# A nanobody against the loops of electron transfer protein DM13

The site on DM13, an electron transfer protein from Pseudomonadota, is built mostly from loops, where phenylalanine, leucine and proline side chains lie among glycines and a few charged groups. A binder has to cover these nonpolar surfaces without stranding the polar backbone between them or pressing like charges together.

Target sequence: MLEEKAQSALFTAELTRGLKGSDFLHWGEGTISVSTTEIVHEGKLAPGPDYMVYLTNEFVEDEAEFEVIKDQARLIGPVKTFGGFLLSVPEGVDVNAHTTVVVWCESFGEFITAAKYR

Starting nanobody (VHH): QVQLQESGGGLVQAGGSLRLSCTTSGFTSGIYMVSWFRQAPGEEREFVGAILVENGGTDYADSVKGRFTISRDNAKNTFYLQMNSLKTEDTAVYYCAALVPIDEDTMEYKLYWGQGTQVTVSS

Predicted complex (target, then binder):
């Protein structure tokens, strides 16, 4: 269950619709929970194709800001559900080395949402 | 069973206009969003624009904003991409795609693709 996994988190953050890059096609709501092994989202995302989750060292709020740092971002995995997700943290990724979860549409090159968790 | 079919592609001179059609069939649950994409040879697929079916809201890639317009004809299950002031860099295969809800509890969606229609803009 997403709730059970969320309760074991090291960090939590809130996705809000008030980001610089948010609009009617690009938004997120709810809680992101980060542990050493999993990233959990409880809430909703604007539905769209080909979403990928990245961790970054800096908070970003729109497409232009993420594109500047995307080469340094660490890929976590794809998102296929928009009413909550659970992703495993890949081996070799240290969640303590990053600050921000970013949801990005890879096919469109579009920023969806982000939250700073530490 | 579900199908998307693009039509209306062809050869057009720079500065010209072309209207693409995306005809949908077999969708028993409602479509959430229809999107247009394009892919030039040797390049990755690029977002062009999208329309939310519920309210008609649209968004466009910066490269086409102001020149392309998405609309629909509910009576015929058809979505249109009107392309004006065409440039040689608009040359690509154009695809429509439909995003459809398939699981209410998880809000899982599936993306269905058309087969594509070629647009060639000559100088």
């Amino acid at each position: 269950m997403l709730e059970e996994k969320a309760q074991s988190a090291l960090f939590t953050a809130e996705l809000t619709r008030g980001l610089k890059g948010s609009d009617f096609l690009h938004w997120g709501e709810g809680t992101i929970s980060v542990s050493t092994t999993e990233i959990v989202h409880e809430g909703k995302l604007a539905p769209g194709p080909d979403y990928m989750v990245y961790l970054t060292n800096e908070f970003v709020e729109d497409e232009a800001e993420f594109e500047v740092i995307k080469d340094q971002a660490r890929l976590i995995g794809p998102v296929k559900t928009f009413g909550g997700f659970l992703l495993s943290v890949p081996e070799g990724v240290d969640v303590n080395a990053h600050t921000t979860v970013v949801v990005w549409c890879e096919s469109f090159g579009e920023f969806i949402t982000a939250a700073k968790y530490r | 069973q579900v199908q998307l079919q693009e039509s209306g592609g062809g050869l057009v001179q720079a500065g010209g206009s072309l209207r693409l059609s995306c005809t949908t069939s077999g969708f028993t649950s409602g479509i959430y969003m229809v999107s247009w994409f394009r892919q030039a040879p040797g390049e990755e697929r690029e977002f062009v624009g999208a329309i939310l079916v519920e309210n008609g809201g649209t968004d466009y890639a910066d490269s086409v904003k102001g020149r392309f317009t998405i609309s629909r004809d509910n009576a015929k299950n058809t979505f249109y991409l009107q392309m004006n002031s065409l440039k040689t860099e608009d040359t690509a295969v154009y695809y429509c795609a439909a995003l459809v809800p398939i699981d209410e509890d998880t809000m899982e969606y599936k993306l269905y693709w058309g087969q594509g229609t070629q647009v060639t803009v000559s100088s």

All structures and binding outcomes here are predictions, with no measurements behind them. Numbering runs sequentially along each chain and follows no antibody scheme. Each step mutates the working design, the best one so far, and residues belong to the binder unless marked as the target's.

## CDR3 and the edge of CDR2

Step 1 makes two CDR3 mutations, Leu99Ile and Thr106Trp, and computed binding goes down. Leu99 normally rests on target Pro47 and Gly48, while Thr106 only grazes target Thr81, Phe82 and Gly83. The variant cannot be placed reliably, so either the shifted branch at 99 or the bulk at 106 could be responsible.

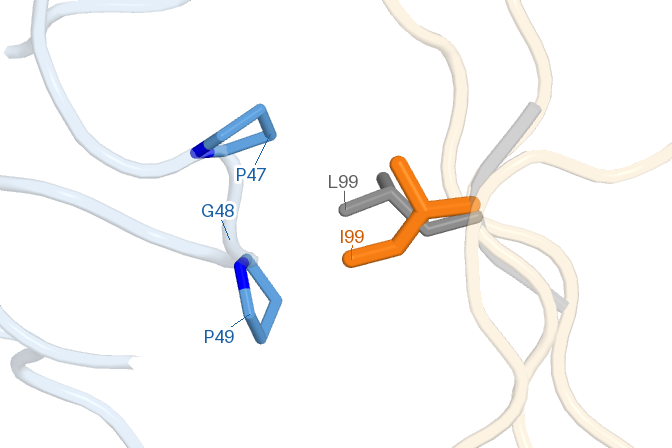
Leu99Ile beside target Pro47, Gly48 and Pro49, with the old side chain in gray, the new one in orange and target residues in blue. Only one of the repeated predictions is pictured each time, with dashes for its possible hydrogen bonds; only those that persist from model to model count as bonds in the text.

Step 2 pairs Gly57Val in CDR2 with Leu111Asn in CDR3, and the result ranks better. Valine packs against target Phe24, which glycine hardly reached, while asparagine gives up most of leucine's contact with target Pro49. Elsewhere, Ser35 and Ala50 now meet target Phe108, Phe37 meets target Ser107, and Asp59 no longer sits near the like charge of target Asp23. Added packing and reduced repulsion plausibly explain the gain, though neither mutation is isolated. Both enter the working design.

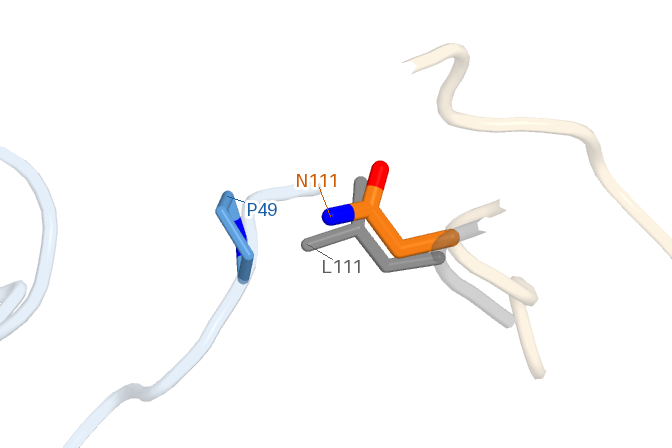
Leu111Asn beside target Pro49.

In step 3, Tyr109Leu in CDR3 ranks worse. Leucine still touches target Pro47 and Phe82, and small contacts appear elsewhere, but Leu99 leaves target Pro47 and Met107 loses its backbone hydrogen bond to target Phe82. A flat ring at 109 may help hold the neighbouring loop residues in place.

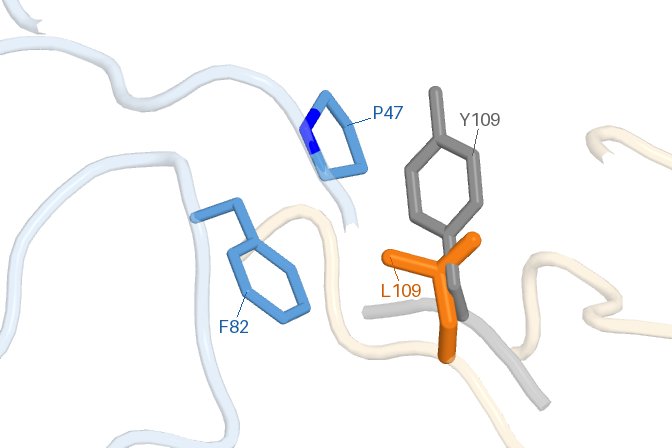
Tyr109Leu with target Pro47 and Phe82.

Step 4 introduces Leu99Gln and Glu108Tyr, and computed binding goes down sharply. No dependable complex emerges. Glu108 only brushes target Lys80, so the polar amide replacing leucine against target Pro47 and Gly48 is the likelier cause, although the pair leaves this open.

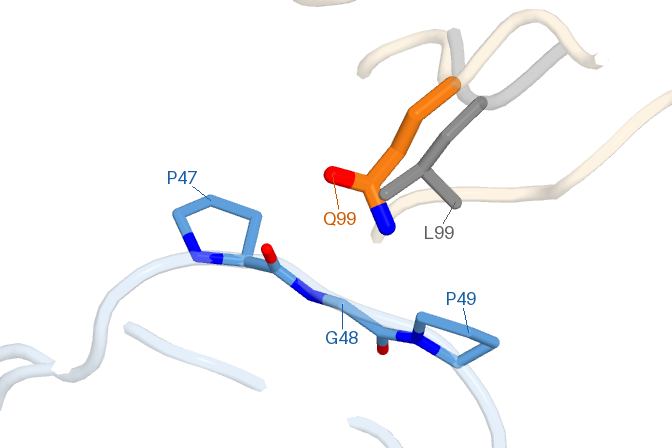
Leu99Gln near target Pro47, Gly48 and Pro49.

With Tyr109Phe in step 5, computed binding is essentially unchanged. Phenylalanine covers target Pro47 and Phe82 as tyrosine does, suggesting that the hydroxyl contributes little. The working design keeps tyrosine.

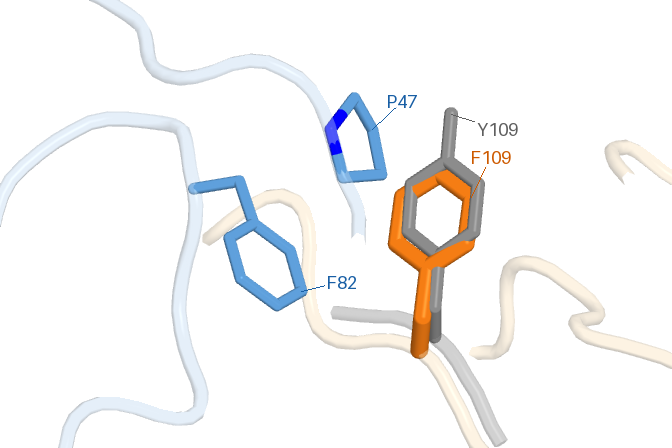
Tyr109Phe with target Pro47 and Phe82.

## The three CDRs and the target's phenylalanines

Step 6 combines Ser35Gly in CDR1 with Met107Gly in CDR3 and ranks far worse. Ser35 ordinarily touches target Phe108, and Met107 lies across target Lys44, Phe82 and Gly83. Glycines remove both side chains and loosen the backbone, which may be why the model finds no convincing fit.

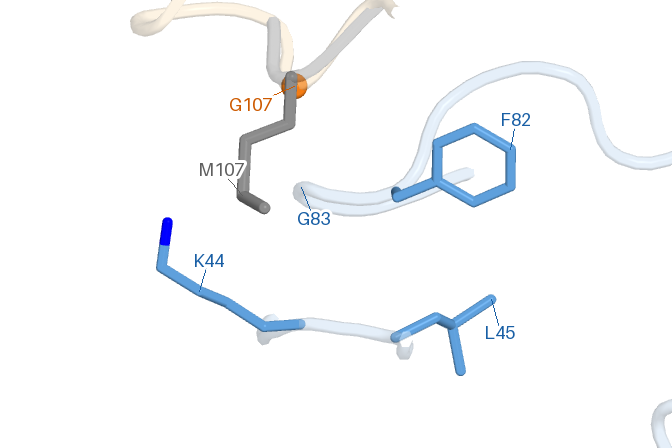
Met107Gly beside target Lys44, Leu45, Phe82 and Gly83.

Ser35Phe and Leu99Asp, in step 7, send computed binding far down. The nanobody's position becomes uncertain. A ring at 35 could crowd target Phe108, and aspartate at 99 would have to shed water to lie against target Pro47 and Gly48, with no countercharge from either.

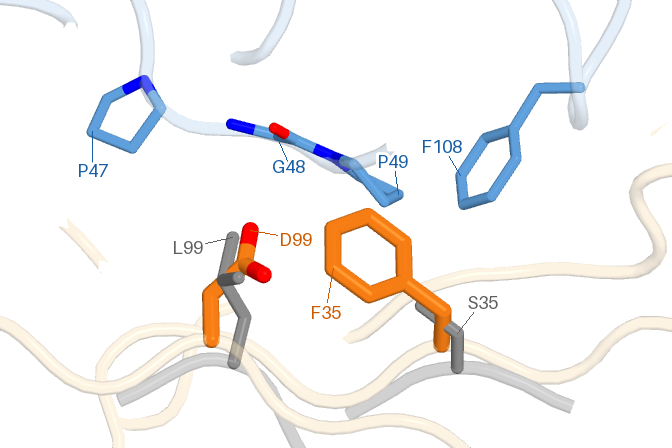
Leu99Asp and Ser35Phe with target Pro47, Gly48, Pro49 and Phe108.

Step 8, Asn55Ser in CDR2 with Tyr109Trp, ranks worse. The shorter serine nearly loses asparagine's contact with target Phe24. Tryptophan keeps target Pro47 and Phe82 covered, but Met107 loses its packing against target Lys44 and Phe82 and its backbone hydrogen bond. The larger ring may displace methionine, though the loss at 55 could also matter.

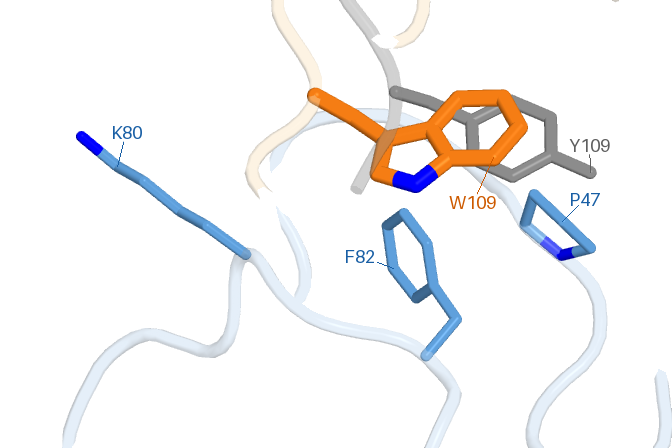
Tyr109Trp among target Pro47, Lys80 and Phe82.

In step 9, Val57Gly and Met107Leu bring computed binding down. Glycine surrenders the packing against target Phe24 gained in step 2. Leucine retains the backbone hydrogen bond and the contacts with target Phe82 and Gly83, but no longer reaches target Lys44. The two effects cannot be separated.

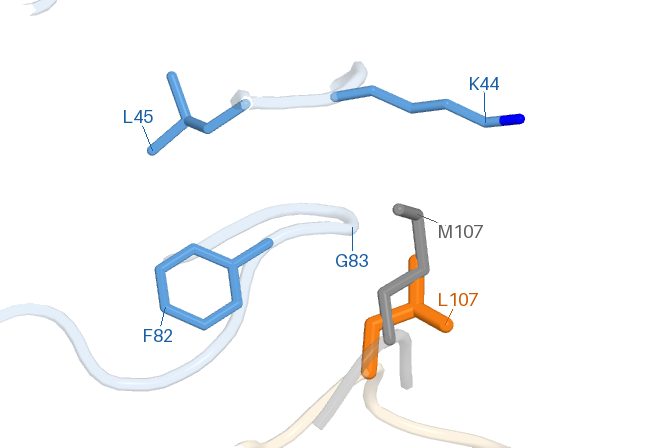
Met107Leu beside target Lys44, Leu45, Phe82 and Gly83.

Step 10 joins Ser35Arg to Tyr109Trp, and the variant ranks far worse. It has no trustworthy bound structure. Since tryptophan still allows a complex in step 8, suspicion falls mainly on the long, charged arginine replacing a small residue beside target Phe108.

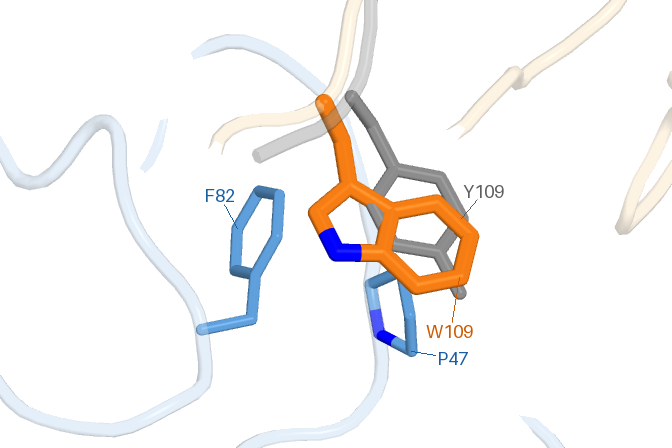
Tyr109Trp with target Pro47 and Phe82.

Step 11 makes Leu99Arg alone, and computed binding goes down steeply. The model cannot settle on a placement, and here position 99 alone accounts for it. The surface at target Pro47 and Gly48, which accommodates leucine, probably tolerates arginine's length and charge poorly.

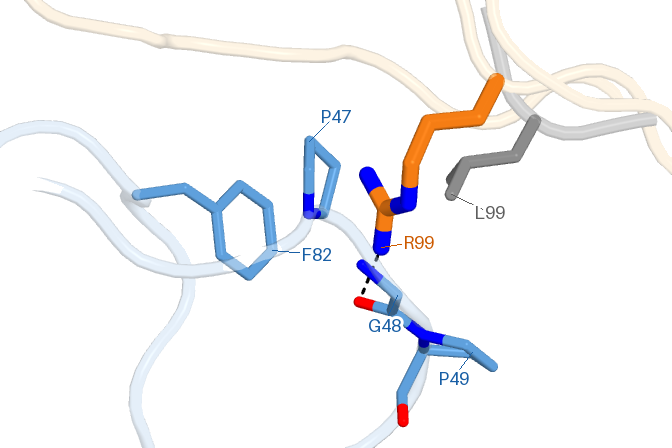
Leu99Arg near target Pro47, Gly48, Pro49 and Phe82.

Val57Tyr, in step 12, ranks about the same. Tyrosine keeps the contact with target Phe24, extends to target Leu25 and hydrogen-bonds to target Asp23. The contacts do not explain why these additions bring no gain, and valine stays.

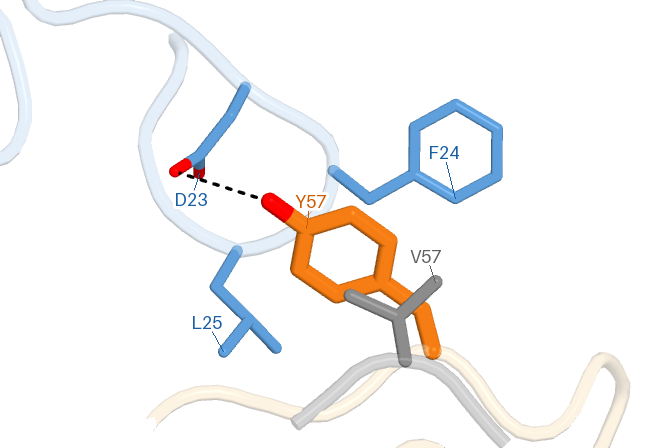
Val57Tyr with target Asp23, Phe24 and Leu25.

## CDR3 along the target's Phe82 loop

Step 13 combines Met107Asp with Tyr109Trp, and computed binding goes up. Aspartate gives up methionine's contact with target Lys44, lies against target Thr81 and Phe82, and hydrogen-bonds to the backbone of target Phe82 and Gly83. Tryptophan covers target Pro47 and Phe82 as tyrosine did. A short carboxylate suits exposed backbone NH groups and may also leave room for the larger ring, which would fit the contrast with step 8. Neither mutation is tested alone, and both are carried forward.

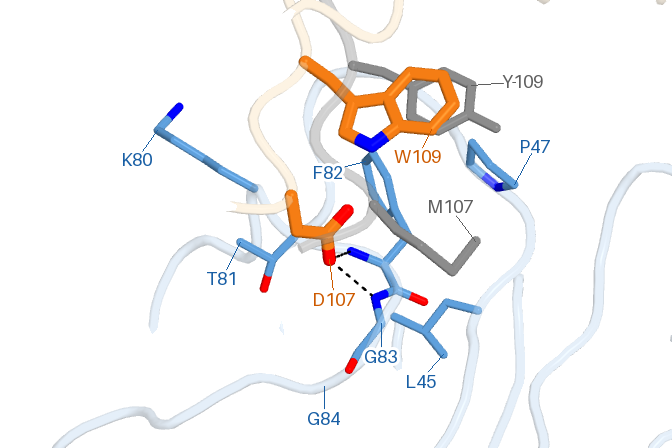
Met107Asp and Tyr109Trp with target Leu45, Pro47 and Lys80 through Gly84.

Step 14, Leu99Tyr with Asp107Leu, ranks far worse. No credible binding arrangement remains. Tyrosine may be too large for leucine's place on target Pro47 and Gly48, while a leucine side chain at 107 cannot hydrogen-bond to the target backbone.

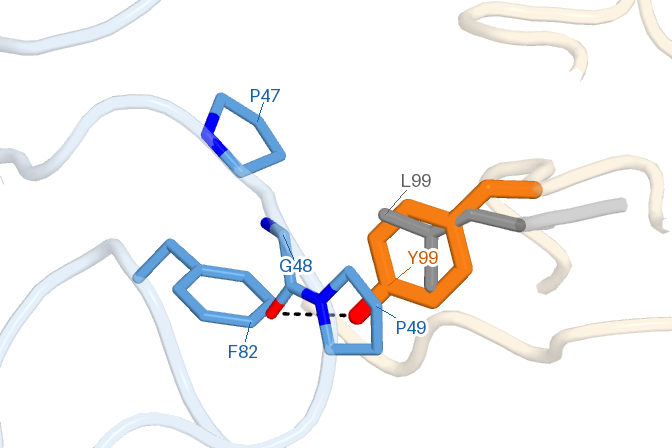
Leu99Tyr near target Pro47, Gly48, Pro49 and Phe82.

## The CDR2 and CDR3 sides of the interface

In step 15, Asp59Tyr in CDR2 takes computed binding down. Asp59 touches target Leu25 and lies near the like charge of target Glu110. Tyrosine removes that pairing and reaches both target Leu25 and His26. These changes look favorable, so the contacts leave the loss unexplained.

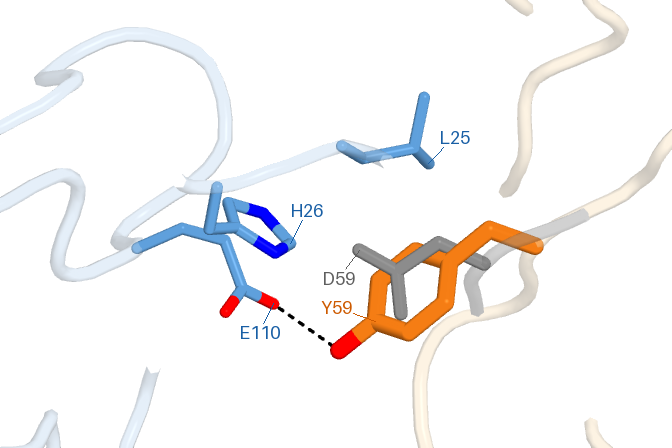
Asp59Tyr with target Leu25, His26 and Glu110.

Step 16 makes Asp107Ser and Trp109Met, and the pair ranks worse. Serine has a backbone hydrogen bond to target Phe82 but lacks aspartate's bond to target Gly83 and its contact with target Thr81. Methionine still touches target Pro47 and Phe82 and adds a backbone bond to target Lys80, while Glu108 gains packing on target Lys80 and Thr81. These additions apparently do not make up for the carboxylate, the ring or both.

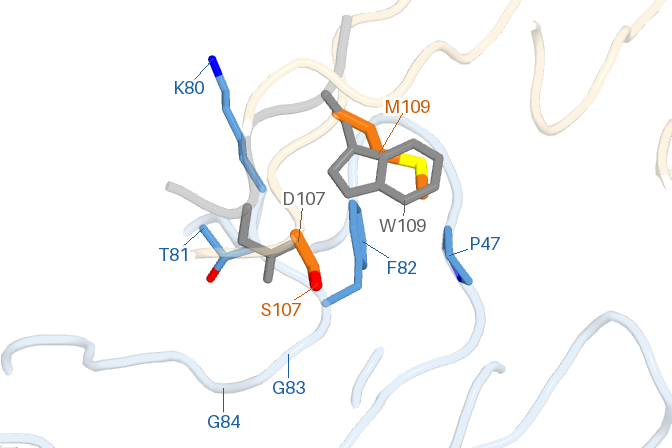
Asp107Ser and Trp109Met with target Pro47 and Lys80 through Gly84.

With Ala50Val in CDR2, step 17, computed binding goes up. Both residues touch target Phe108, and valine's two additional carbons probably fill the space beside that ring more completely. This gain belongs to a single mutation, which joins the working design.

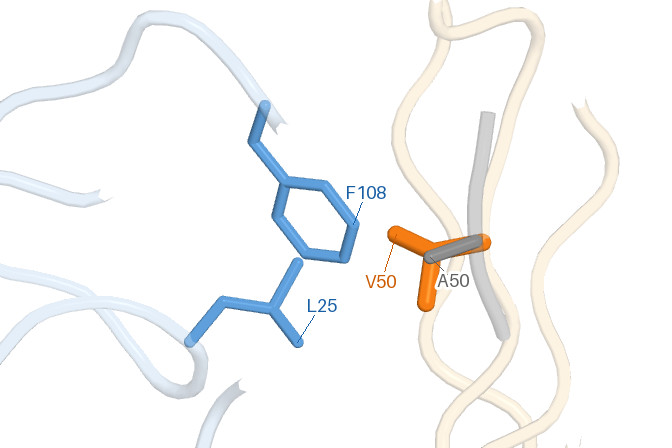
Ala50Val beside target Leu25 and Phe108.

Step 18 introduces Leu99His and Asp107Tyr and ranks far worse. The predicted complex is too uncertain to read. Histidine brings a polar ring to the site on target Pro47 and Gly48, and tyrosine replaces a compact partner for the target backbone with a bulky one. Either could cause the loss.

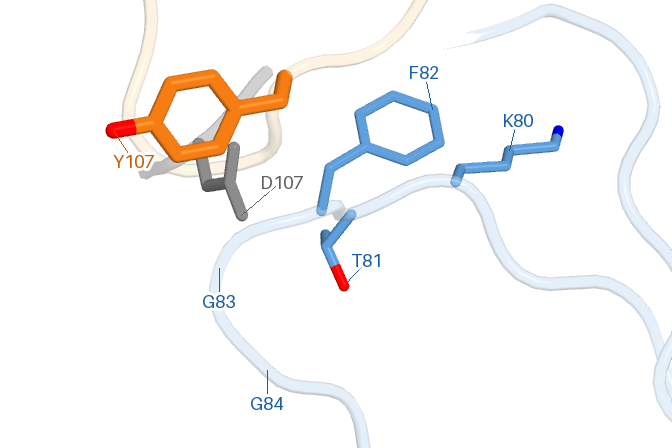
Asp107Tyr beside target Lys80 through Gly84.

## The whole interface

The best design is the one from step 17, carrying Ala50Val, Gly57Val, Met107Asp, Tyr109Trp and Leu111Asn. It ranks far better than the start, and its interface is predicted with moderate confidence.

Final sequence: QVQLQESGGGLVQAGGSLRLSCTTSGFTSGIYMVSWFRQAPGEEREFVGVILVENGVTDYADSVKGRFTISRDNAKNTFYLQMNSLKTEDTAVYYCAALVPIDEDTDEWKNYWGQGTQVTVSS

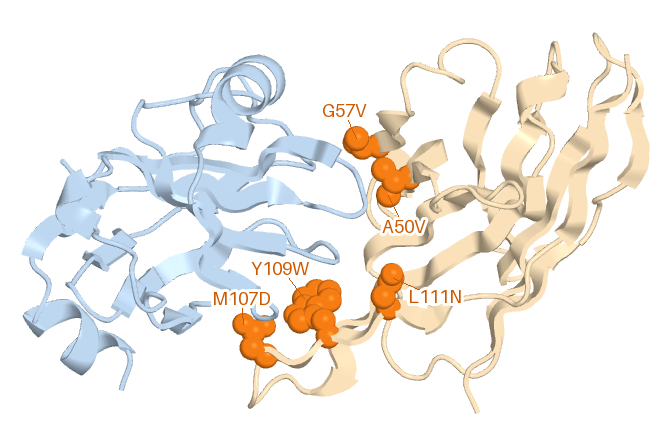
The final complex, with the target in pale blue, the binder in pale orange and side chains that differ from the start as orange spheres.

The predictions favor close, mostly nonpolar packing around target Phe108, supplied by Met33, Ser35, Val50 and the framework residues Phe37 and Phe47. Valine is preferred to alanine at 50. Serine is the safest choice at 35, although glycine, phenylalanine and arginine appear only alongside other mutations. Leu52, Val57 and Asp59 cover the patch at target Phe24 and Leu25, where tyrosine serves about as well as valine at 57 but worse than aspartate at 59.

At target Pro47 and Gly48, they favor leucine at 99, with Tyr32 also on the proline. Every variant that replaces Leu99 ranks worse, though only arginine is tested alone. Along the target's Phe82 loop, they favor an aromatic ring at 109, best as tryptophan paired with a backbone-binding aspartate at 107. The changes to avoid are charge or extra bulk at 35 and 99, loss of the ring at 109, and replacement of Asp107 with a side chain that cannot keep its hydrogen bonds.